A nanobody against a nucleoid-associated protein from the PVC group

The binder covers the edge and one face of a small β-sheet, along with parts of the neighbouring helices, on a nucleoid-associated protein from the PVC group of bacteria.

Target sequence: MANMLEQVKQAMQMRKEAKRLQAEVEKITFEYTNAGISCVARGDFSILSIKITPEALKEVAAGKPERFETMLHTVVNAALKGVRKQTQEAMSKLMKDSGMAGMFGGLG

Starting nanobody: QVQLVESGGGLVQAGGSLRLSCAVSGRTSGISNMGWFRQAPGKEREFVATILVRSGTTLYADSVKGRFTISRDTAKNMVFLQMNSLKIEDTALYYCAVGTGSYGTGLLDAEGYDYWGQGTQVTVSS

In silico complex, binder last:
Amino acid sequence: MANMLEQVKQAMQMRKEAKRLQAEVEKITFEYTNAGISCVARGDFSILSIKITPEALKEVAAGKPERFETMLHTVVNAALKGVRKQTQEAMSKLMKDSGMAGMFGGLG
Amino acid sequence: QVQLVESGGGLVQAGGSLRLSCAVSGRTSGISNMGWFRQAPGKEREFVATILVRSGTTLYADSVKGRFTISRDTAKNMVFLQMNSLKIEDTALYYCAVGTGSYGTGLLDAEGYDYWGQGTQVTVSS
């Protein structure tokens, strides 16, 4: 009885903290633009937007997609790298402000 | 050093449309993003839409995707919000806001915007 009740309380607290952290990471965005391709990523690693200029598509329209594919891959990865860094920084700040940094092995 | 004046609010029936305008003046050279937020009575201010000034990238809250369109007139320093298929839940005070911080960061968070207008009321009736 007491062991089960304590397990339910811990599960509820963990769910509450996970929802709070999710809300914070959903506020984080990072944009990267190169070669007429722009990408915005969110802190949960979702992609919110990809925008491509007509000029960046010129070689694709001519049947030569290879440079565009390379640049798209690069731009998306750069946006994701940016949100990873910002999400790590935000998580470290939240743990420090809550006094939990020592419990989870420290700063990001 | 940046002033924002919203206009175009009003009373509209559900299913109707409104177009909000925001005139931006003052020291505009440092603006990285322009957006719209809204606040219903008793609720926190929430993100609606934003546009990045260099790329033209637009982002929308899930609740308004497909119904609202943000756009800008660069020559006139104006930003617009076209609101279609309005619902009673869209009733709120709508704020225009601009950010001057790091490009492309904090786009969905009110704290990522440095200058705010006074708001224009949108009321959607059944």

All structures here are computed, and the effect of each mutation is inferred from the predicted interface, not measured. Numbering is sequential along each chain, not by an antibody scheme.

At the start, CDR3 runs along the sheet's edge. Binder G104, G106 and L107 make backbone hydrogen bonds to target T29, and G104 also pairs with the backbone of target E31. Binder L107 and L108 rest on target T29, Y103 on target E31, and D109 on target K27. From CDR2, L52 meets target E31 and L59 meets target L48. Each variant is built on, and compared with, the best design so far, the incumbent.

1. In the presence of L108K, predicted binding to the target appears greatly diminished. The CDR3 leucine rests on target T29, whereas with lysine the binder cannot be placed reliably. A charged side chain is probably a poor substitute in this nonpolar contact. The starting design remains the incumbent.

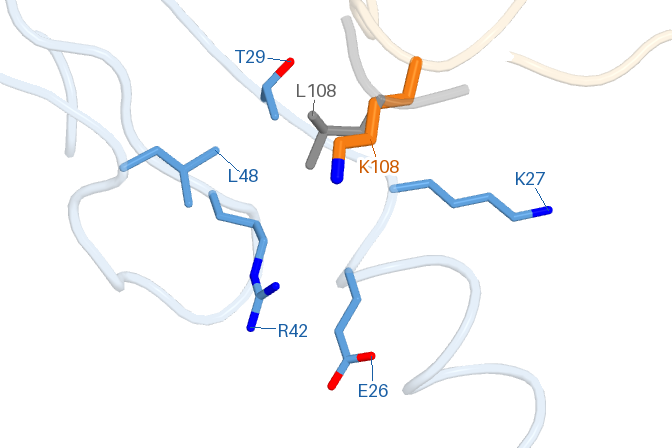
L108K with target K27, T29, R42 and L48, showing the old side chain in gray, the new one in orange and target residues in blue. These views use one predicted model apiece and draw its polar contacts as dashes; some don't hold up in repeat predictions, and the text doesn't count them.

2. Under D109S, the interface is expected to become neither appreciably stronger nor weaker. Serine lies against target K27 as the CDR3 aspartate does, which suggests that the negative charge adds little despite the nearby lysine. The incumbent keeps D109.

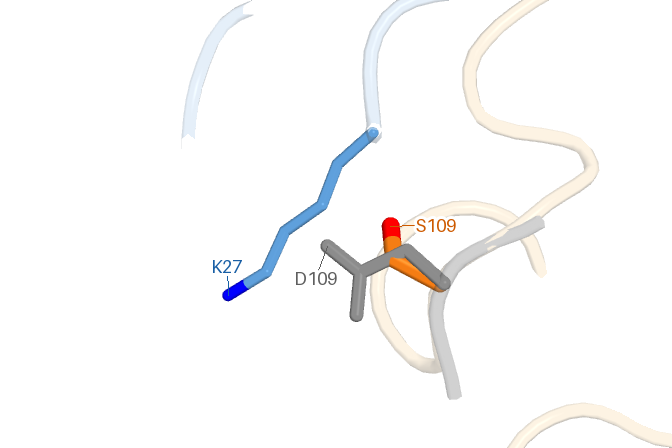
D109S beside target K27.

3. In the model, T105L and G106R render the binder stickier toward the target. Threonine 105 only grazes the surface, while leucine settles against target F30 and Q86. Arginine 106 keeps the backbone hydrogen bond to target T29 and adds a salt bridge to E24 on the target helix, although binder Y103 eases off target E31. Either CDR3 mutation could account for the gain, and both enter the new incumbent.

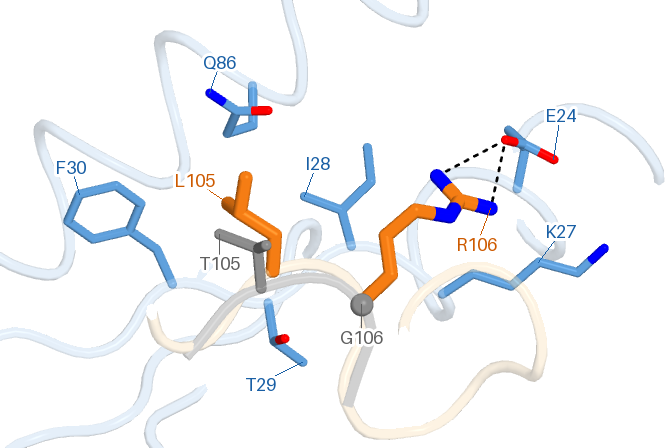
T105L and G106R with target E24, K27, T29, F30 and Q86.

4. When you put R54P, Y103M, L107F and L108F into the binder, predicted affinity falls sharply. Binder R54 and Y103 hardly engage the target, but both leucines sit on target T29, and the variant has no dependable binding mode. Rings may crowd that strand, or proline may distort CDR2; the effects cannot be separated. None is kept.

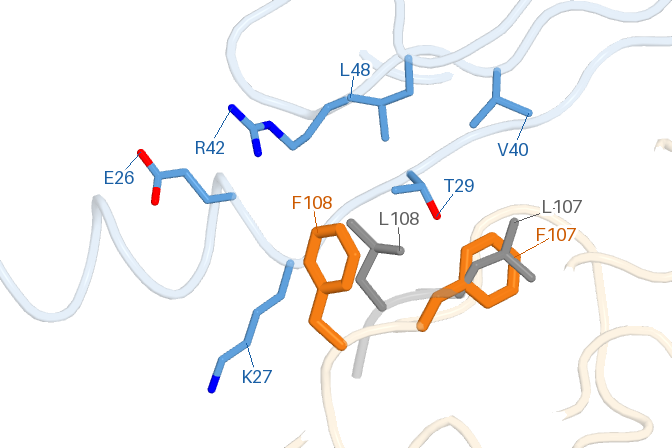
L107F and L108F with target K27, T29, V40, R42 and L48.

5. In the presence of T57I, modelled binding appears enhanced. The CDR2 threonine only brushes target S38, V40, S49 and K51 on the face of the sheet, whereas isoleucine nestles against them. Binder S55 also gains a hydrogen bond to target E31. Isoleucine keeps threonine's β-branching but is longer and wholly nonpolar, so it probably fills this patch better. This variant becomes the incumbent.

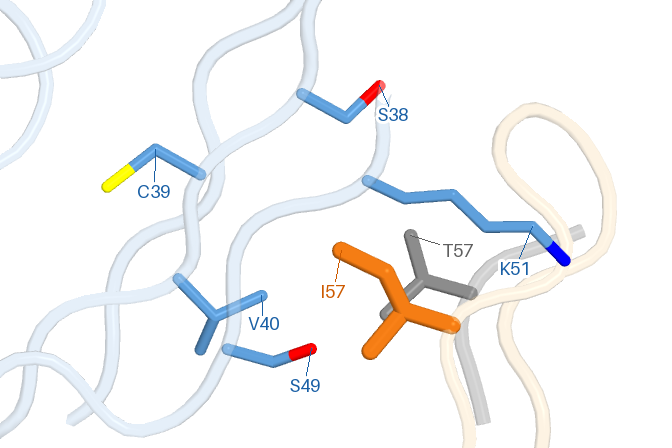
T57I with target S38, C39, V40, S49 and K51.

6. Under I57E, the interface is predicted to become much weaker. Glutamate hydrogen-bonds to target S38 and S49 and still touches K51, but it gives up target V40 and brings its charge near target E31. Binder S55 loses its bond to E31 too. Repulsion and the cost of desolvating a carboxylate likely outweigh the new bonds, and I57 stays.

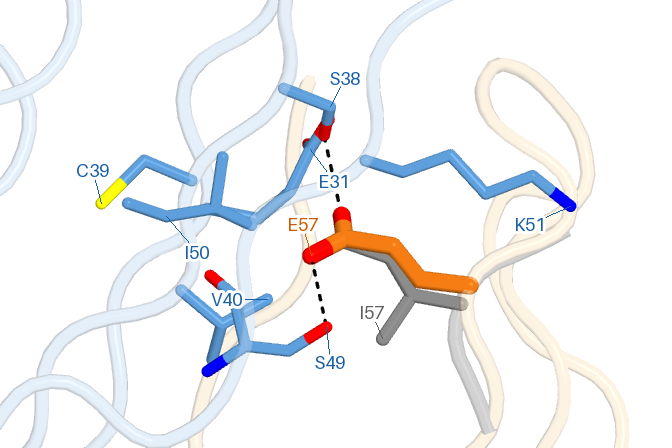
I57E with target E31, S38, V40, S49 and K51.

7. By prediction, S55F renders the binder less sticky toward the target. The ring spreads over target T33, G36, S38 and T53, but serine's hydrogen bond to target E31 goes, and binder I57 lifts off target S49. The added surface apparently does not repay those losses, so S55 stays.

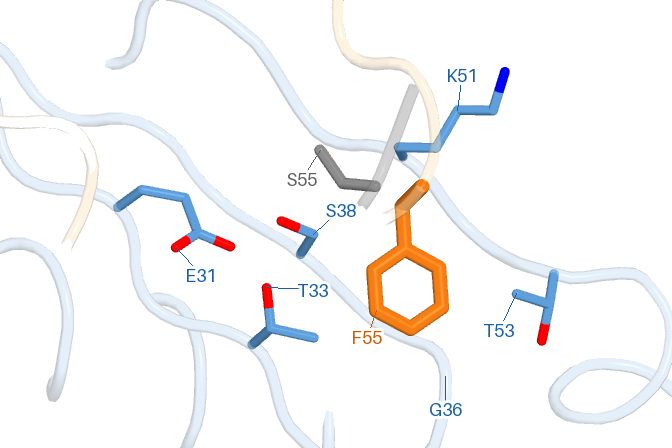
S55F with target E31, T33, G36, S38 and T53.

8. When you put G56P, I57F, L105F and R106L into the binder, computed affinity falls steeply. In the incumbent, G56 skims target K51, I57 covers the sheet face, and L105 meets target F30 and Q86. Binder R106 holds target T29 through its backbone, its charge now lying near target K27. The variant finds no convincing placement, perhaps because of the bulkier rings or a stiffened CDR2, and is dropped.

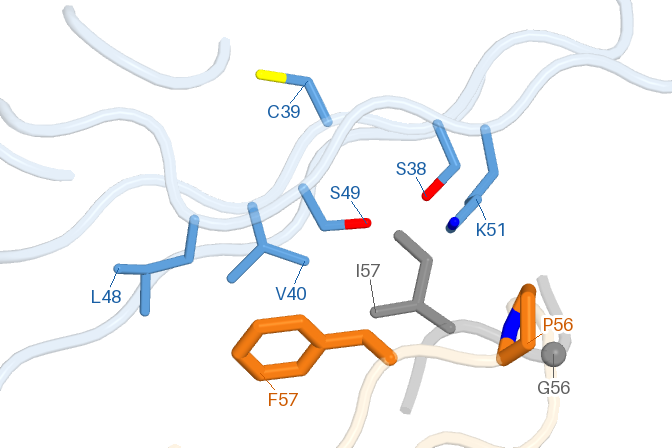
G56P and I57F with target S38, V40, L48, S49 and K51.

9. In the presence of S55R, L59I, G104A and R106Y, predicted binding appears severely diminished. Arginine 55 trades the bond to target E31 for contact with target T33 and a backbone bond to K51. Isoleucine 59 adds target V40, and tyrosine 106 lies on target K27 and I28. The backbone bonds to target T29 survive, but binder L105 leaves target F30. The contacts do not readily explain so large a loss. The incumbent stands.

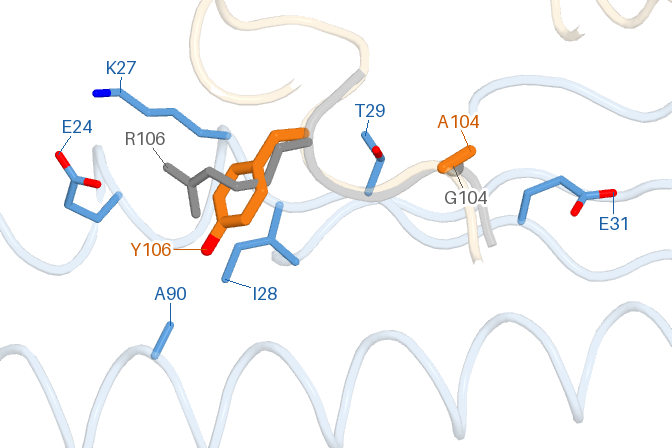
G104A and R106Y with target E24, K27, I28, T29 and E31.

10. Under G56H and Y103S, the modelled interface stays about as strong as before. Histidine, like glycine, only skims target K51. In the incumbent, Y103 leans on target F30 and pairs with the backbone of target E31, whereas serine makes only a glancing contact with E31. Why that costs so little is unclear, but the ring seems dispensable. The incumbent is unchanged.

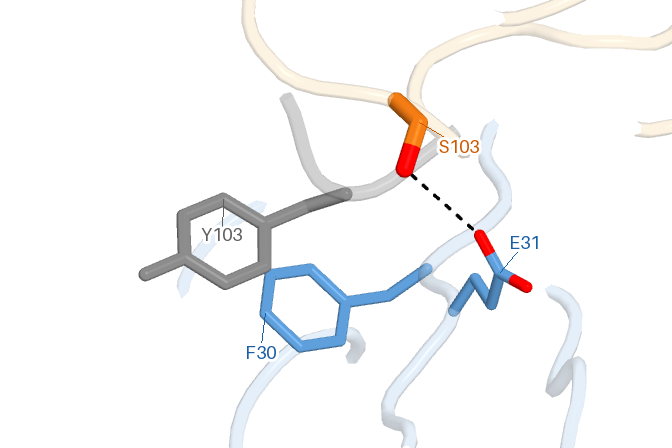
Y103S with target F30 and E31.

11. In the model, S55E and R106K render the binder far less sticky toward the target. The incumbent bonds to target E31 through S55 and to target T29 through the R106 backbone; the variant yields no trustworthy complex. A glutamate facing target E31 is a plausible cause, though the lysine may contribute. Neither is kept.

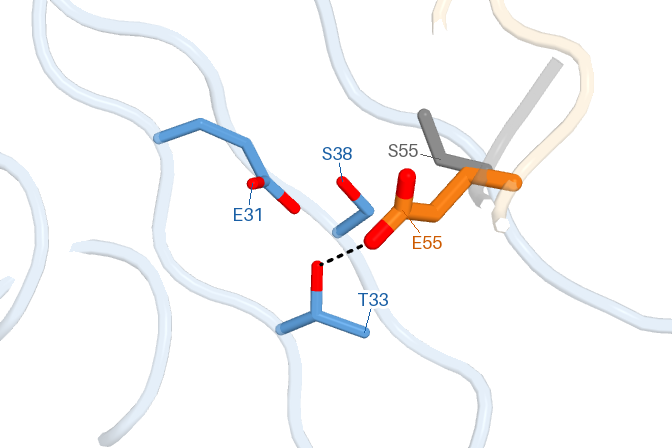
S55E with target E31, T33 and S38.

12. When you put L108H into the binder, expected affinity falls a long way. The leucine's contact with target T29 disappears, histidine merely grazes target Q86, and the binder shifts. Its L52, I57 and L59 pick up target V40, L48 and T29 respectively, while I57 leaves target S38 and S49 and S55 releases target E31. Taken with L108K, this suggests that a nonpolar residue here helps hold the binder in register. L108 stays.

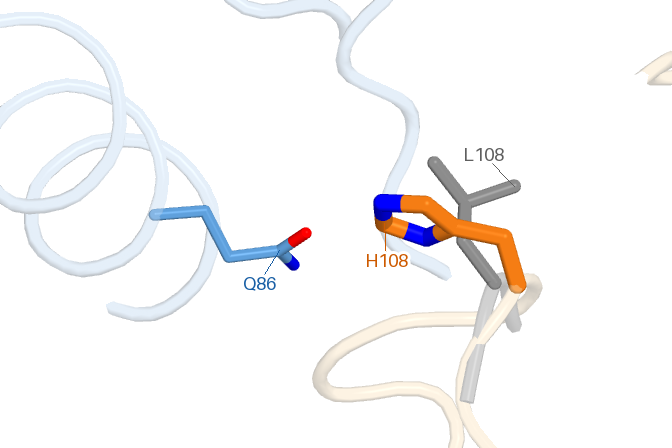
L108H with target Q86, the old binder superimposed on the new pose.

13. In the presence of L52R, G56H, Y103S and E111D, computed binding appears enhanced. Arginine 52 lies against target E31 as leucine does and adds a salt bridge to it, while binder I57 extends to target C39. Serine 103 this time retains tyrosine's contacts with target F30 and the E31 backbone. Binder H56 remains peripheral, and position 111 has no lasting contact either way. Since G56H and Y103S were neutral together, the salt bridge is the likeliest source of the gain, though it is not isolated. All four pass into the new incumbent.

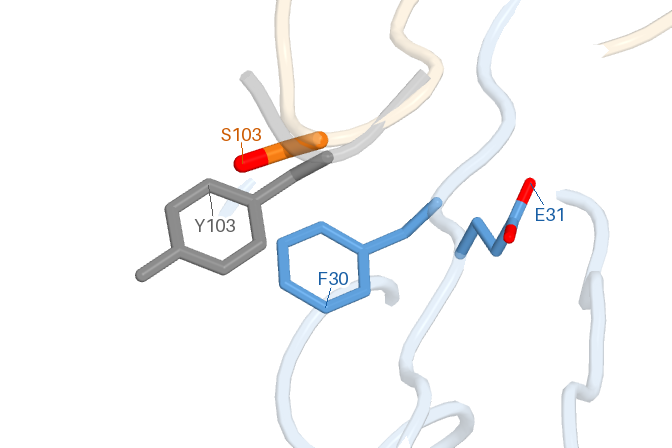
Y103S beside target F30 and E31.

14. Under R52Q and G104A, the interface is expected to become weaker. Glutamine still touches target E31 but offers a hydrogen bond in place of the salt bridge. Alanine 104 loses glycine's backbone bond to target T29, and binder S103 lets go of target F30 and E31. A new salt bridge from binder D109 to target K27 evidently does not compensate. Lost charge and looser strand pairing may both matter, and the incumbent stands.

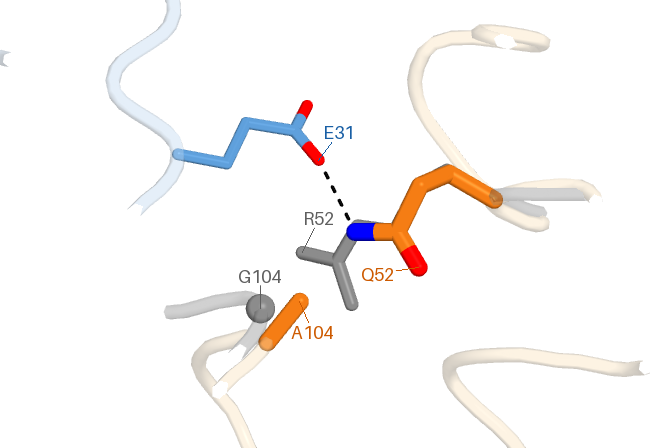
R52Q and G104A with target E31.

15. By prediction, I57Y and L105G render the binder much less sticky toward the target. The incumbent's I57 sits on the sheet face and its L105 on target F30 and Q86, but the variant cannot be positioned with confidence. Tyrosine may be too large for its patch, and glycine may loosen CDR3. Both are discarded.

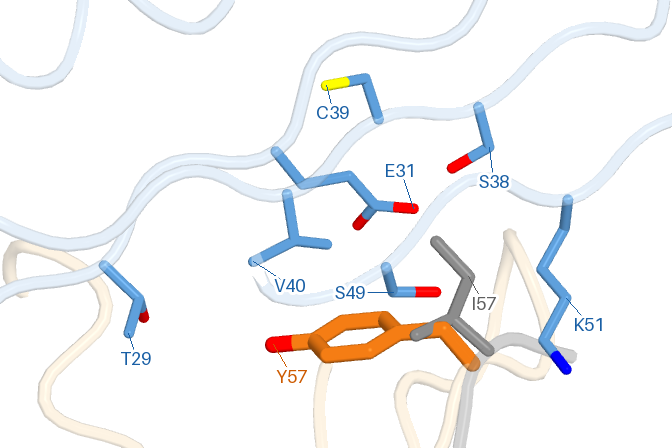
I57Y with target E31, S38, C39, V40, S49 and K51.

16. When you put I57V, L59V, R106M and L107I into the binder, modelled affinity falls. Valine 57 no longer reaches target C39 or S49, and methionine 106 exchanges the salt bridge to target E24 for contact with target K27 and I28. Valine 59 adds target V40, and isoleucine 107 behaves like leucine. Binder H56, T58 and L108 gain contacts with target K51, S49 and L48 respectively, but the losses at 57 and 106 plausibly weigh more. Nothing is carried forward.

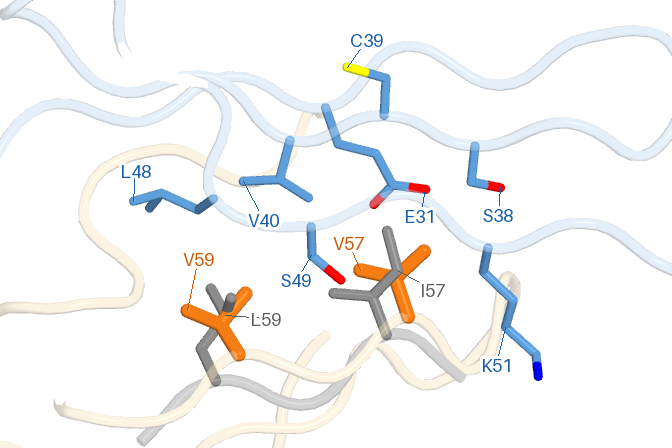
I57V and L59V with target S38, C39, V40, L48, S49 and K51.

17. In the presence of R52L, I57T, L105T and A110D, predicted binding appears diminished. The first three restore starting residues, removing the salt bridge to target E31, the close fit on the sheet face and the contact with target F30 respectively. Binder S55 also loses its bond to target E31, while position 110 stays out of steady contact. The result fits the earlier gains without apportioning them, and the incumbent remains.

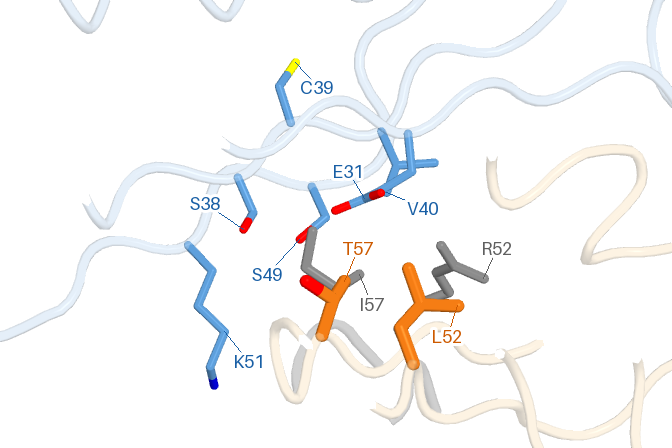
R52L and I57T with target E31, S38, V40, S49 and K51.

18. Under L105S, the computed interface becomes neither clearly stronger nor weaker. Serine gives up leucine's packing against target F30 and Q86 but hydrogen-bonds to Q86. One interaction seems to substitute for the other, so this position need not be hydrophobic. The incumbent keeps L105.

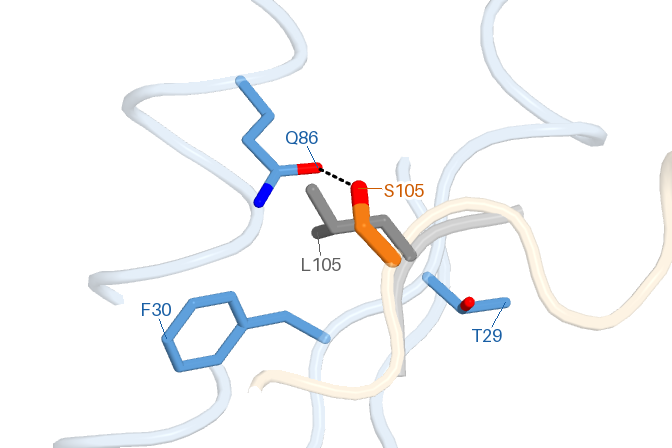
L105S with target T29, F30 and Q86.

19. In the model, I57E and L105T render the binder far less sticky toward the target. Glutamate covers most of isoleucine's patch and bonds to target S38 and S49, but again sits near target E31. Threonine 105 swaps leucine's contacts for a backbone bond to target T29, and binder R106 loses its own. Given its effect alone, I57E is probably the main cause. Neither is kept.

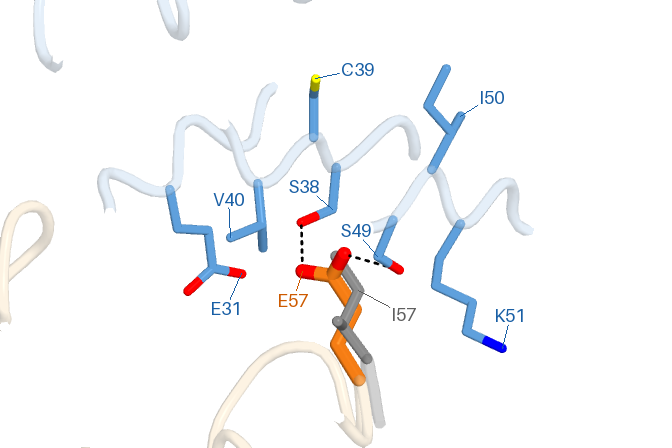
I57E among target E31, S38, V40, S49 and K51.

The best design overall is variant 13, which differs from the start by L52R, G56H, T57I, Y103S, T105L, G106R and E111D. It is predicted to bind far better than the starting nanobody, with moderate confidence in the modelled interface.

Final sequence: QVQLVESGGGLVQAGGSLRLSCAVSGRTSGISNMGWFRQAPGKEREFVATIRVRSHITLYADSVKGRFTISRDTAKNMVFLQMNSLKIEDTALYYCAVGTGSSGLRLLDADGYDYWGQGTQVTVSS

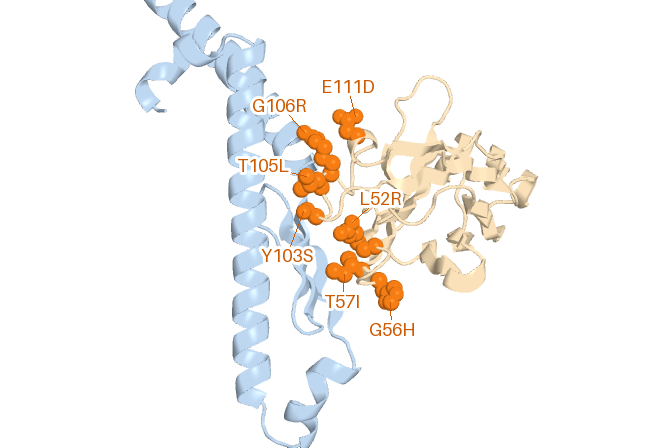
The whole final complex, with the target pale blue, the binder pale orange and side chains that differ from the start as orange spheres.

The predictions favor a binder that lays its CDR3 backbone, from 103 to 107, along target T29 to E31, and rests leucines 107 and 108 on target T29. Lysine or histidine at binder 108 is very costly. Glycine at 104 and arginine at 106, within reach of target E24, are the safer choices, although their replacements were only tested alongside other mutations. Binder positions 56, 103, 105 and 109 appear more forgiving.

In CDR2, the predictions favor isoleucine at 57, on the sheet face around target V40. Threonine does less well there and glutamate much worse, while valine and aromatic rings appear only in losing combinations. Binder L59 covers target L48 nearby. Target E31 seems best served by a positive charge at binder 52 and a small hydrogen-bond donor at 55. The things to avoid are acidic side chains near target E31, and bulk that adds contact at the expense of these interactions.